# A minibinder for a Marinobacter STAS domain

A serine stands where a loop turns into a helix on the target, a STAS domain-containing protein from Marinobacter. Around it lie leucines and valines, bordered by arginines. A 92-residue minibinder was modelled against this surface. All structures and binding effects here come from computation, not measurement, and may be mistaken.

Target sequence: MDGYGQGTGSGQEGGSVVTGQAQAQAVNAAGDSLPTFQLAPELLDRDVLALRKLGEGFLAEQGGSACRMDLAGIDRASSVLVSLMLCWKRQAEKQGAALEFTGVSDRLVDLARMGSVADYLGLVG

Starting binder: MEEYEIEELDENGFEFVVRWKYNEEPWVLGFEIIKKGDKFVFRVREYYDGDEPEYVWEVTLDKENLLKFLRLSFEDEEFVSRLEELVKKVNQ

A model of the two together, with the target as the first chain:
């Protein structure tokens, strides 16, 4: 069903309070539950370096294990965001980890395609 | 938050940087747009803390596709319009 365990408490009591910055949510269950880093859209506007460092820390915690970064909530394109994704993808490759991006908007996919990096980032194409 | 600084390199291109000043150690994305023949190379490098710039990506696009690409790349309409003007002026 829902591949991650966050929000089981009806989502209103504790779930909404944990937002505000991207946090790794370890969803380790039967099925395709992968550790997932949720990108906080407000950091993309306000503090891109903090966002970058949070993603780097998340990847470091995974070592060589497969993981995800979820861009749900970001519905715009940005060459800054594509650049972050490329940096994170390369870090994952150096660690031997498979990194998947999910929740990627059509506009961001279009930008990555025009920049000839969509296939490398594993975006639809 | 982010700040754009444009520097013309020569008659074949220009560069600009995006940096985030509210961080104690600024992270910089450096962008170059350089005409090569009848096409343009858009190149991105990154650095901070006195590190050497490191490659992030590049793509070669004709002028029309570069202009569309820039429209998708940056949300500041005034900044994008300035980039478009510079692209149109490269080699007149």
């Amino acid at each position: 069903m829902d591949g991650y365990g966050q929000g089981t408490g009806s989502g209103q009591e504790g779930g909404s309070v944990v937002t505000g910055q991207a946090q790794a949510q370890a969803v380790n269950a039967a099925g395709d539950s992968l550790p997932t880093f949720q990108l906080a859209p407000e950091l993309l506007d306000r503090d891109v370096l903090a966002l970058r460092k949070l993603g780097e820390g998340f990847l470091a915690e995974q070592g060589g294990s497969a993981c995800r970064m979820d861009l749900a909530g970001i519905d715009r394109a940005s060459s800054v965001l594509v650049s972050l994704m490329l940096c994170w993808k390369r870090q994952a490759e150096k660690q031997g980890a498979a990194l998947e991006f999910t929740g990627v908007s059509d506009r961001l996919v279009d930008l990555a395609r025009m920049g000839s990096v969509a296939d490398y980032l594993g975006l639809v194409g | 938050m982010e700040e754009y600084e444009i520097e013309e390199l020569d008659e074949n291109g220009f560069e600009f940087v995006v940096r985030w000043k509210y961080n104690e150690e600024p992270w910089v994305l450096g962008f170059e747009i350089i005409k090569k023949g009848d096409k343009f190379v858009f190149r991105v490098r990154e650095y901070y803390d006195g590190d050497e710039p490191e490659y992030v990506w590049e793509v070669t696009l004709d002028k029309e596709n570069l202009l569309k690409f820039l429209r998708l790349s940056f949300e500041d309409e005034e900044f994008v319009s300035r980039l478009e003007e510079l692209v149109k002026k490269v080699n007149q």

The binder laid its β-sheet against the target's helices, while the end of its own helix met that serine, Ser79. Each mutant was built from, and compared with, the best design so far, called the parent sequence. Mutations always refer to the binder.

## Glu2Gln and Val56Ile

Glu2 had no stable contact with the target. Val56, on the fifth strand, rested against target Ser83, Leu86 and Cys87, and its backbone hydrogen-bonded to Arg90. The mutant was predicted to bind better and became the parent sequence. Ile56 kept the same partners, and Gln2 grazed target Leu44. Isoleucine's extra carbon may have filled the patch more fully, but the two mutations were not separated.

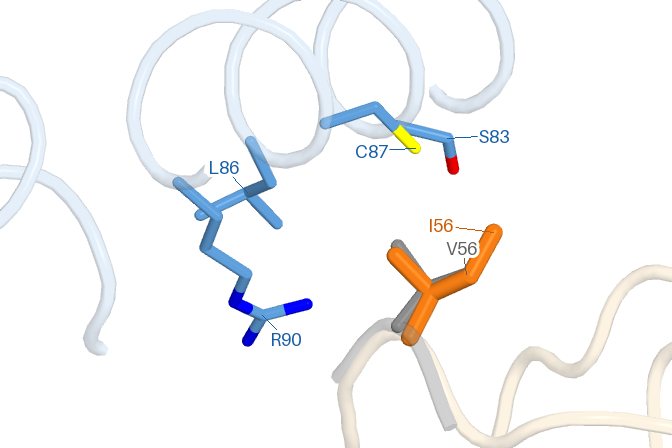
Val56Ile beside target Ser83, Leu86, Cys87 and Arg90, with the old side chain gray, the new one orange and target residues blue. Throughout, dashed lines are the polar contacts of just the one model drawn; only those that persist from model to model count as bonds in the text.

## Val44Ile

Val44, on the fourth strand, made only light contact with target Ser83. Predicted affinity fell steeply with isoleucine there. The new side chain brushed both Ser79 and Ser83, which hardly explains so large a loss. There may have been no room for another carbon.

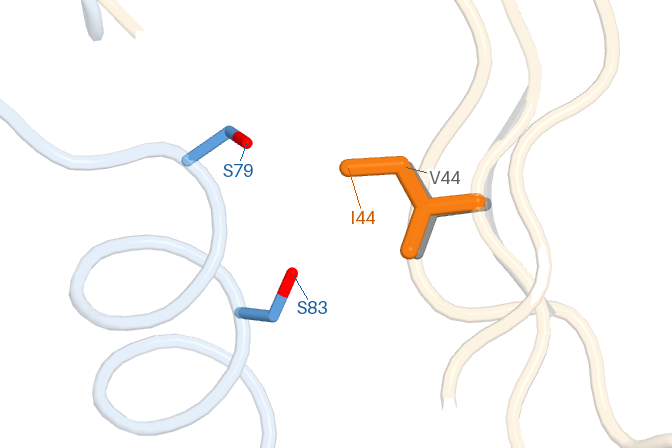
Val44Ile near target Ser79 and Ser83, with the old binder laid onto the new pose.

## Ile56Ser and Ser73His

Ile56 covered the patch around target Leu86. Ser73, at the end of the binder's helix, hydrogen-bonded to target Ser79 through both backbone and side chain. The calculation strongly disfavored this mutant and could not place it reliably on the target. Lost nonpolar surface at 56 or crowding at 73 could have been responsible.

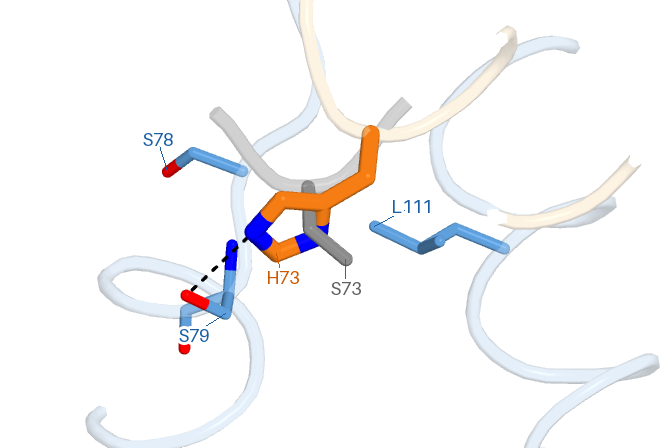
Ser73His with target Ser78, Ser79 and Leu111.

## Phe31Leu

Phe31, on the third strand, just reached target Ser79. The mutant was predicted to bind more weakly. Leu31 had no lasting contact with the target, and binder Trp57 lost a hydrogen bond to target Ser83. The larger ring may have helped to hold neighboring side chains in place.

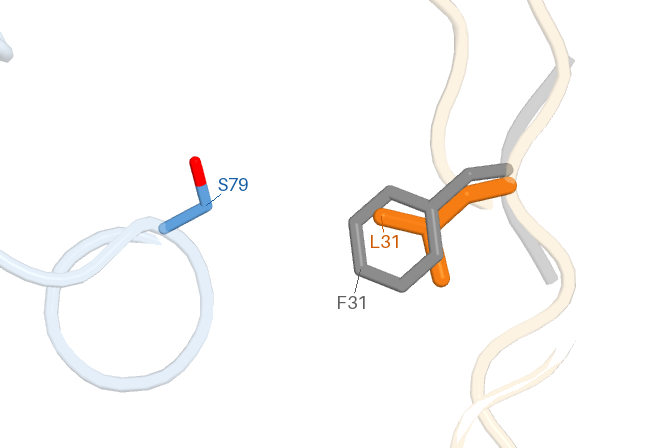
Phe31Leu near target Ser79.

## Leu61Val and Glu75Tyr

Leu61 skimmed target Met114, and Glu75, in the loop after the binder's helix, lay against target Arg76. Predicted affinity fell. Val61 kept its light contact, while Tyr75 met Arg76 and Ala77 and hydrogen-bonded to the Ala77 backbone. These additions may not have repaid the removal of a negative charge beside an arginine, though the smaller residue at 61 could also have mattered.

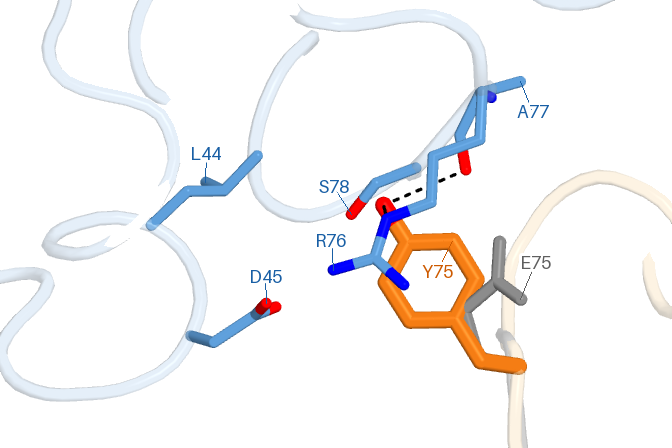
Glu75Tyr beside target Arg76, Ala77 and Ser78.

## Glu46Asn

Glu46, on the fourth strand, formed a salt bridge with target Arg52. With asparagine in its place, the binder was predicted to bind worse. Asn46 only grazed Arg52 and Cys87, and the bond from binder Trp57 to target Ser83 disappeared, although binder Glu25 paired with target Lys53. The shorter side chain probably gave up one interaction without supplying a firm substitute.

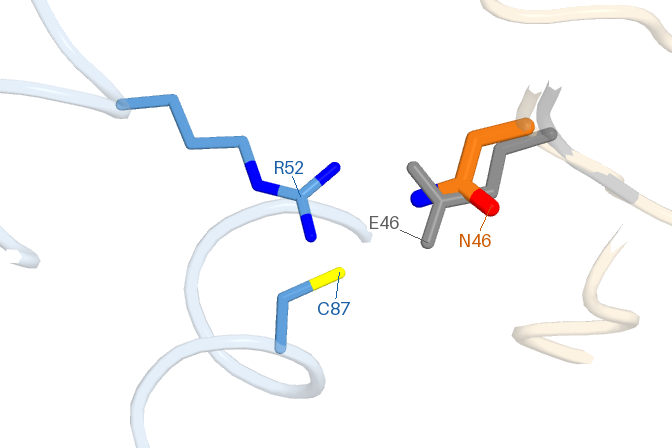
Glu46Asn with target Arg52 and Cys87.

## Tyr22Leu and Trp27Tyr

Tyr22, in a loop, leaned on target Arg46 and Asp47, and Trp27, on the third strand, covered target Val48 and Leu49. Predicted affinity was essentially unchanged, and the parent sequence was kept. Leu22 drew away from the target, while Tyr27 retained both nonpolar partners and hydrogen-bonded to Arg52. A smaller aromatic ring seemed adequate here, though a gain and a loss may have cancelled.

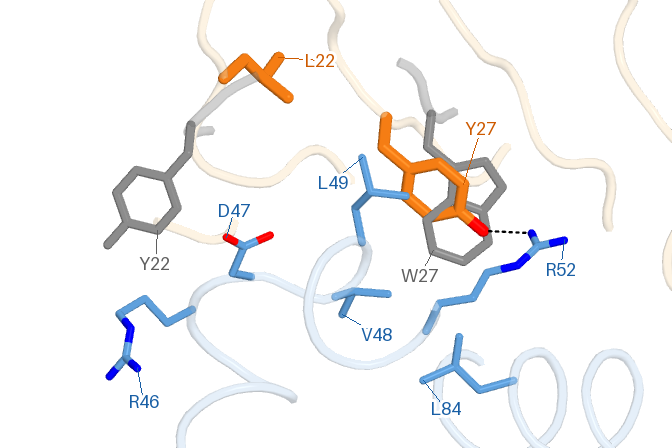
Trp27Tyr and Tyr22Leu near target Arg46, Asp47, Val48, Leu49 and Arg52.

## Ser73Gly

Ser73 held target Ser79 by its hydroxyl as well as its backbone. The glycine mutant was predicted to bind about as well, and was not carried forward. The backbone bond survived, and binder Trp57 exchanged its hydrogen bond to target Ser83 for one to the Gly115 backbone. The serine hydroxyl therefore appeared dispensable when the main chains could still meet.

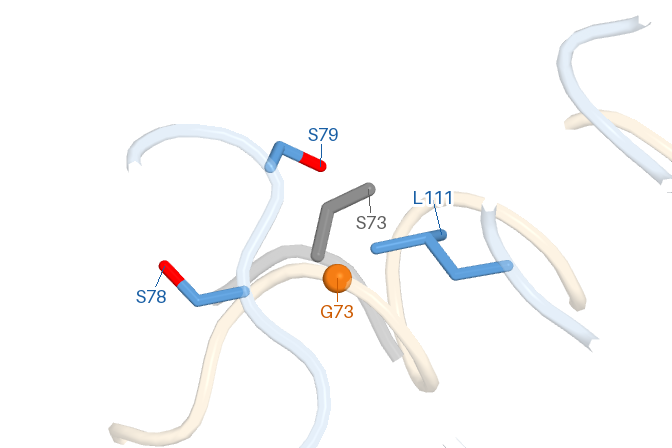
Ser73Gly with target Ser78, Ser79 and Leu111.

## Tyr22Gln and Trp57Tyr

Tyr22 lay along target Arg46 and Asp47. Trp57, on the fifth strand, sat among target Val82, Leu86, Gly115 and Val117 and hydrogen-bonded to Ser83. The calculation disfavored the pair. Gln22 bonded to the target's Arg46 backbone, while Tyr57 kept the valines and leucine but lost Gly115 and the Ser83 bond. A single ring probably filled this hollow less well than tryptophan, although the mutation at 22 may have contributed.

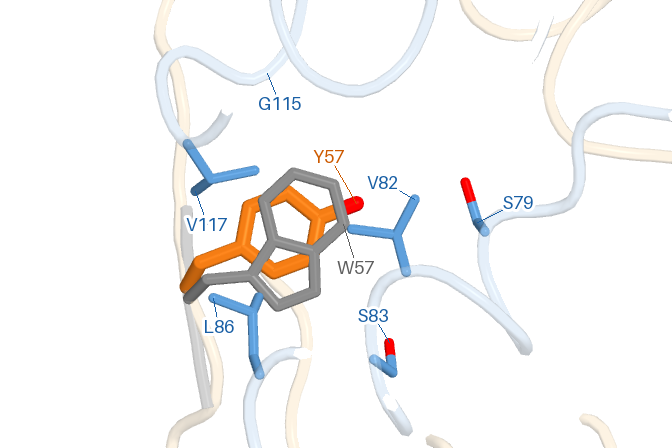
Trp57Tyr among target Val82, Ser83, Leu86, Gly115 and Val117.

## Trp57His and Lys68Leu

Trp57 occupied the same largely nonpolar hollow, whereas Lys68, on the binder's helix, only brushed target Met114. This mutant was predicted to bind far more weakly, and no dependable arrangement of the complex emerged. Histidine is smaller and more polar than tryptophan, making it the likelier cause, but Lys68Leu was never tested alone.

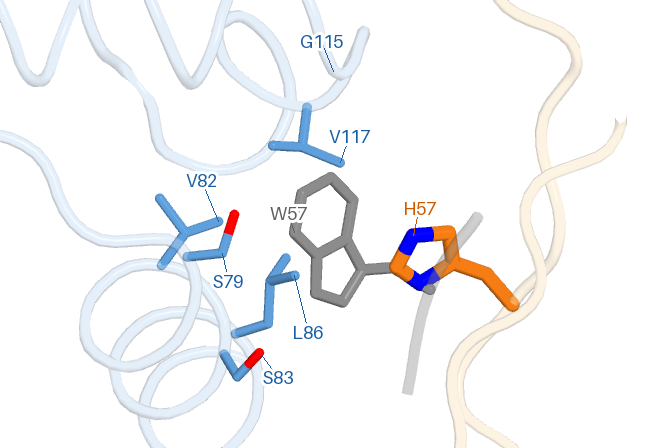
Trp57His among target Val82, Ser83, Leu86 and Val117, with the mutant laid onto the earlier design's pose.

## Phe42Lys and Ser73Thr

Phe42, on the fourth strand, lightly touched target Ser79, the hydrogen-bonding partner of binder Ser73. Predicted affinity dropped sharply, and the binder's position became uncertain. Lysine may have put a charge into a sheltered spot, or threonine's methyl group may have obstructed the close approach of the backbones.

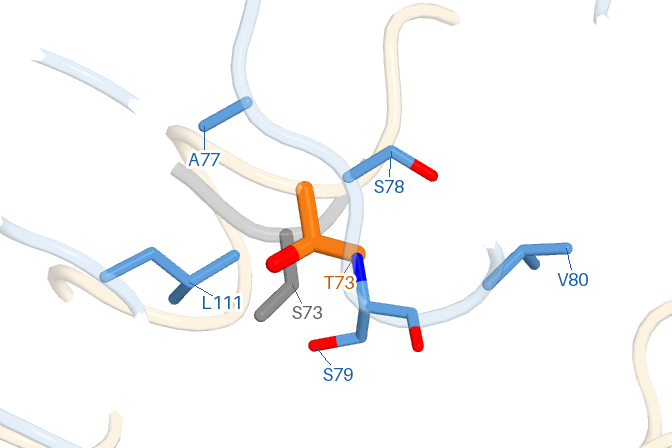
Ser73Thr near target Ser78, Ser79 and Val80, with the mutant laid onto the earlier design's pose.

## Glu46Arg and Ser73Ile

Glu46 paired with target Arg52, and Ser73 with target Ser79. The mutant was strongly disfavored by the calculation, which gave no trustworthy complex. Either mutation could have been responsible, but like the histidine and threonine mutants, this one enlarged residue 73, suggesting a tight limit on space there.

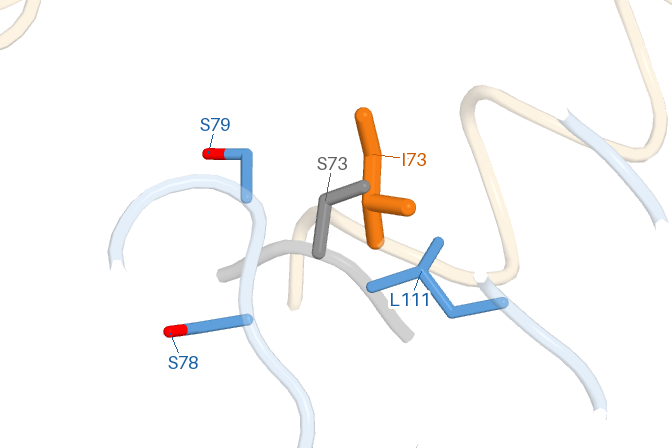
Ser73Ile with target Ser78, Ser79 and Leu111.

## Gln2Ala

Gln2, near the binder's amino terminus, made glancing contact with target Leu44. Alanine left predicted affinity about level, so the parent sequence stood. Ala2 brushed target Asp45, and binder Glu75 also came close to that like-charged residue. The glutamine side chain apparently contributed little.

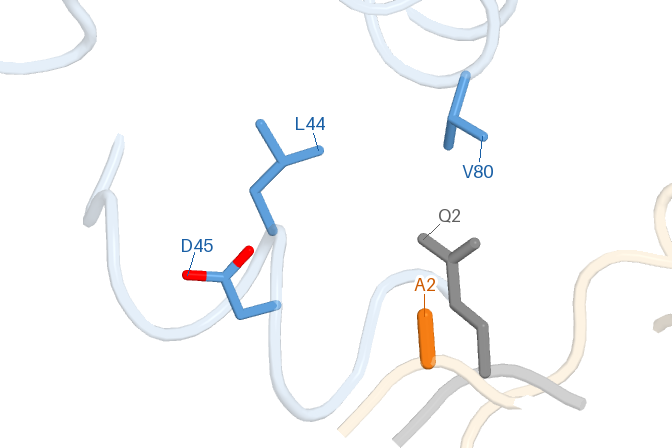
Gln2Ala near target Leu44, Asp45 and Val80.

## Leu61Tyr and Leu72Trp

Leu61 was at the edge of target Met114, and Leu72, on the binder's helix, rested on target Asp110 and Leu111. The mutant was predicted to bind worse. Tyr61 lay against Met114 and bonded to its backbone, while Trp72 reached Arg107, Asp110 and Met114 but left Leu111. The bulkier residues may have traded a snug leucine pairing for less useful contacts at the rim.

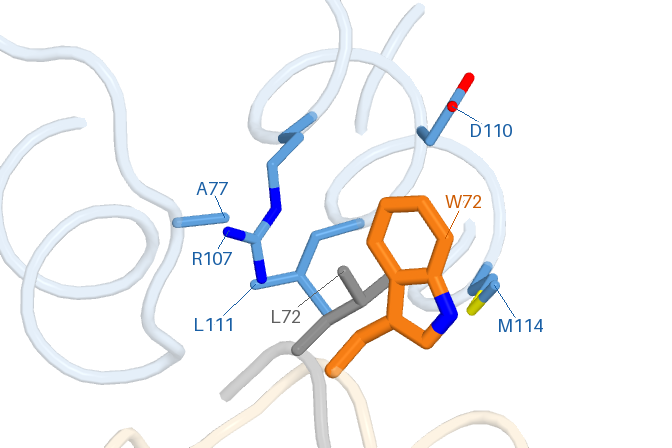
Leu72Trp with target Arg107, Asp110, Leu111 and Met114.

## Tyr22Phe and Glu46Arg

Tyr22 contacted target Arg46 and Asp47, and Glu46 made its salt bridge to target Arg52. The calculation neither favored nor disfavored the mutant, and it was set aside. Phe22 only skimmed Asp47. Binder Arg46 settled against target Cys87, near the like charge of Lys94, and binder Glu54 gained a salt bridge to target Arg90. Such rearrangements may have compensated for the lost Arg52 pairing. This tolerance also pointed to Ser73Ile as the main trouble in the earlier Glu46Arg mutant.

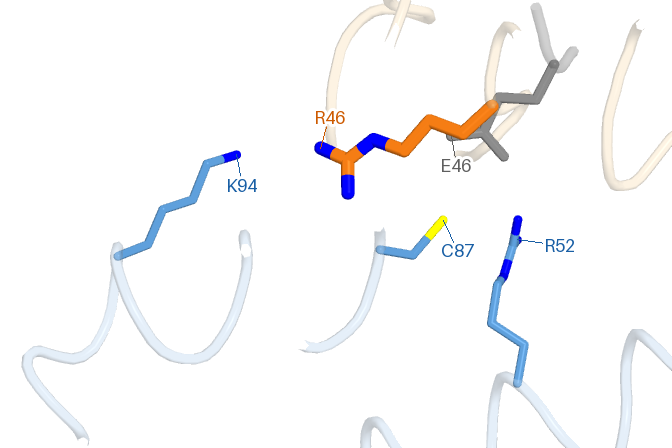
Glu46Arg with target Arg52, Cys87 and Lys94.

## Trp27Leu and Glu58Gln

Trp27 lay over target Val48 and Leu49, and Glu58, on the fifth strand, grazed target Gly115. Weaker binding was predicted. Leu27 kept the same partners, while Gln58 lost its slight contact. Since tyrosine had been tolerated at 27, a flat ring may cover this patch better than leucine, though the mutation at 58 cannot be excluded.

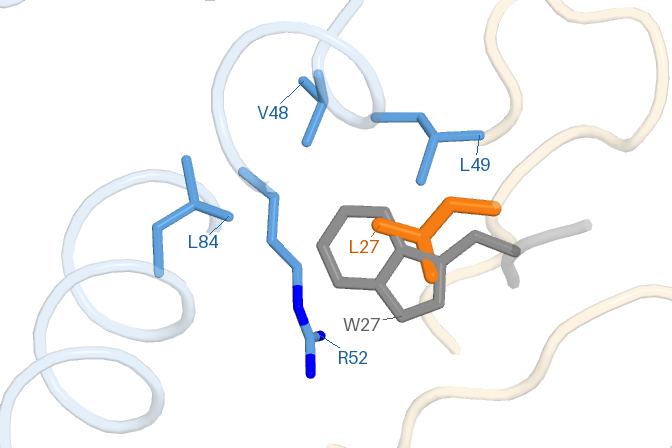
Trp27Leu beside target Val48, Leu49, Arg52 and Leu84.

## Phe42Leu and Ile56Val

Phe42 bordered target Ser79, and Ile56 sat against target Ser83, Leu86 and Cys87. The mutant was predicted to bind much worse and had no reliable placement. Valine at 56 had been compatible with the starting complex, so suspicion fell mainly on the loss of Phe42, whose ring may support the binder's structure beside Ser79.

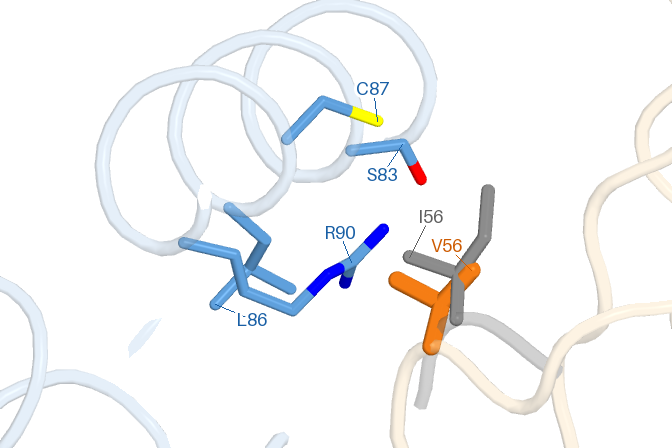
Ile56Val with target Ser83, Leu86, Cys87 and Arg90.

## Tyr55Leu

Tyr55, on the fifth strand, had only a faint contact with target Arg90. Predicted affinity rose, and this mutant became the parent sequence. Leu55 touched Arg90 just as lightly. Farther away, binder Tyr22 moved onto target Val48 and Val80 and hydrogen-bonded to the Leu44 backbone, while binder Trp20 left Val48. The benefit was probably indirect, since the contacts of residue 55 did not explain it.

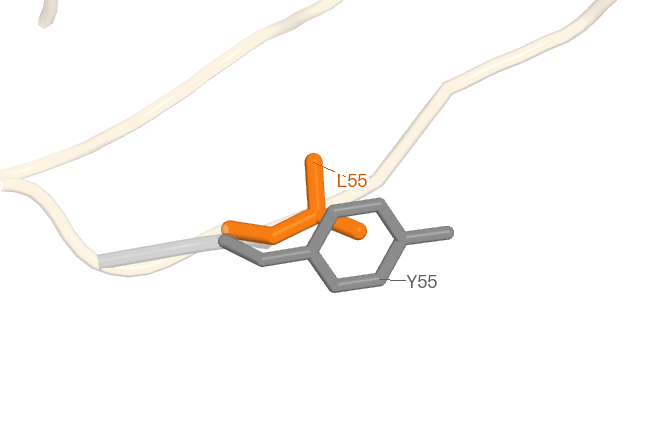
Tyr55Leu, with no target residue close enough to be drawn.

## The resulting design

The best design carried Glu2Gln, Tyr55Leu and Val56Ile. It was predicted to bind far more tightly than the starting binder, with a confidently modelled interface.

Final binder: MQEYEIEELDENGFEFVVRWKYNEEPWVLGFEIIKKGDKFVFRVREYYDGDEPELIWEVTLDKENLLKFLRLSFEDEEFVSRLEELVKKVNQ

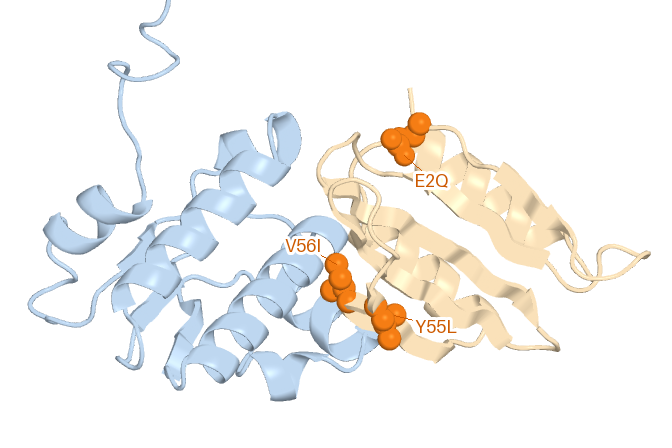
The final complex, with the target pale blue, the binder pale orange and the side chains that differ from the start as orange spheres.

## What the target wants from a binder

The predictions favor a close backbone hydrogen bond to target Ser79, made by a serine or glycine at binder position 73. They favor tryptophan at 57, in the hollow lined by target Val82, Leu86 and Val117, and isoleucine at 56, against Ser83, Leu86 and Cys87. An aromatic residue at 27 suits target Val48 and Leu49, and binder Phe69 and Leu72 cover target Leu111 and its neighbors. Several of these preferences rest on paired mutations and remain inferences.

At the rim, binder glutamates at 46 and 75 complement target Arg52 and Arg76, although the Arg52 salt bridge was not essential in every setting. Positions 2 and 22 appeared more permissive, and leucine was favored over tyrosine at 55.

The predictions argue against enlarging binder residues 44 or 73, shrinking Trp57, or replacing Phe31 or Phe42. Around target Ser79, even side chains with little direct contact seemed to need the right size and shape, while extra hydrogen bonds at the edges did not reliably raise predicted affinity.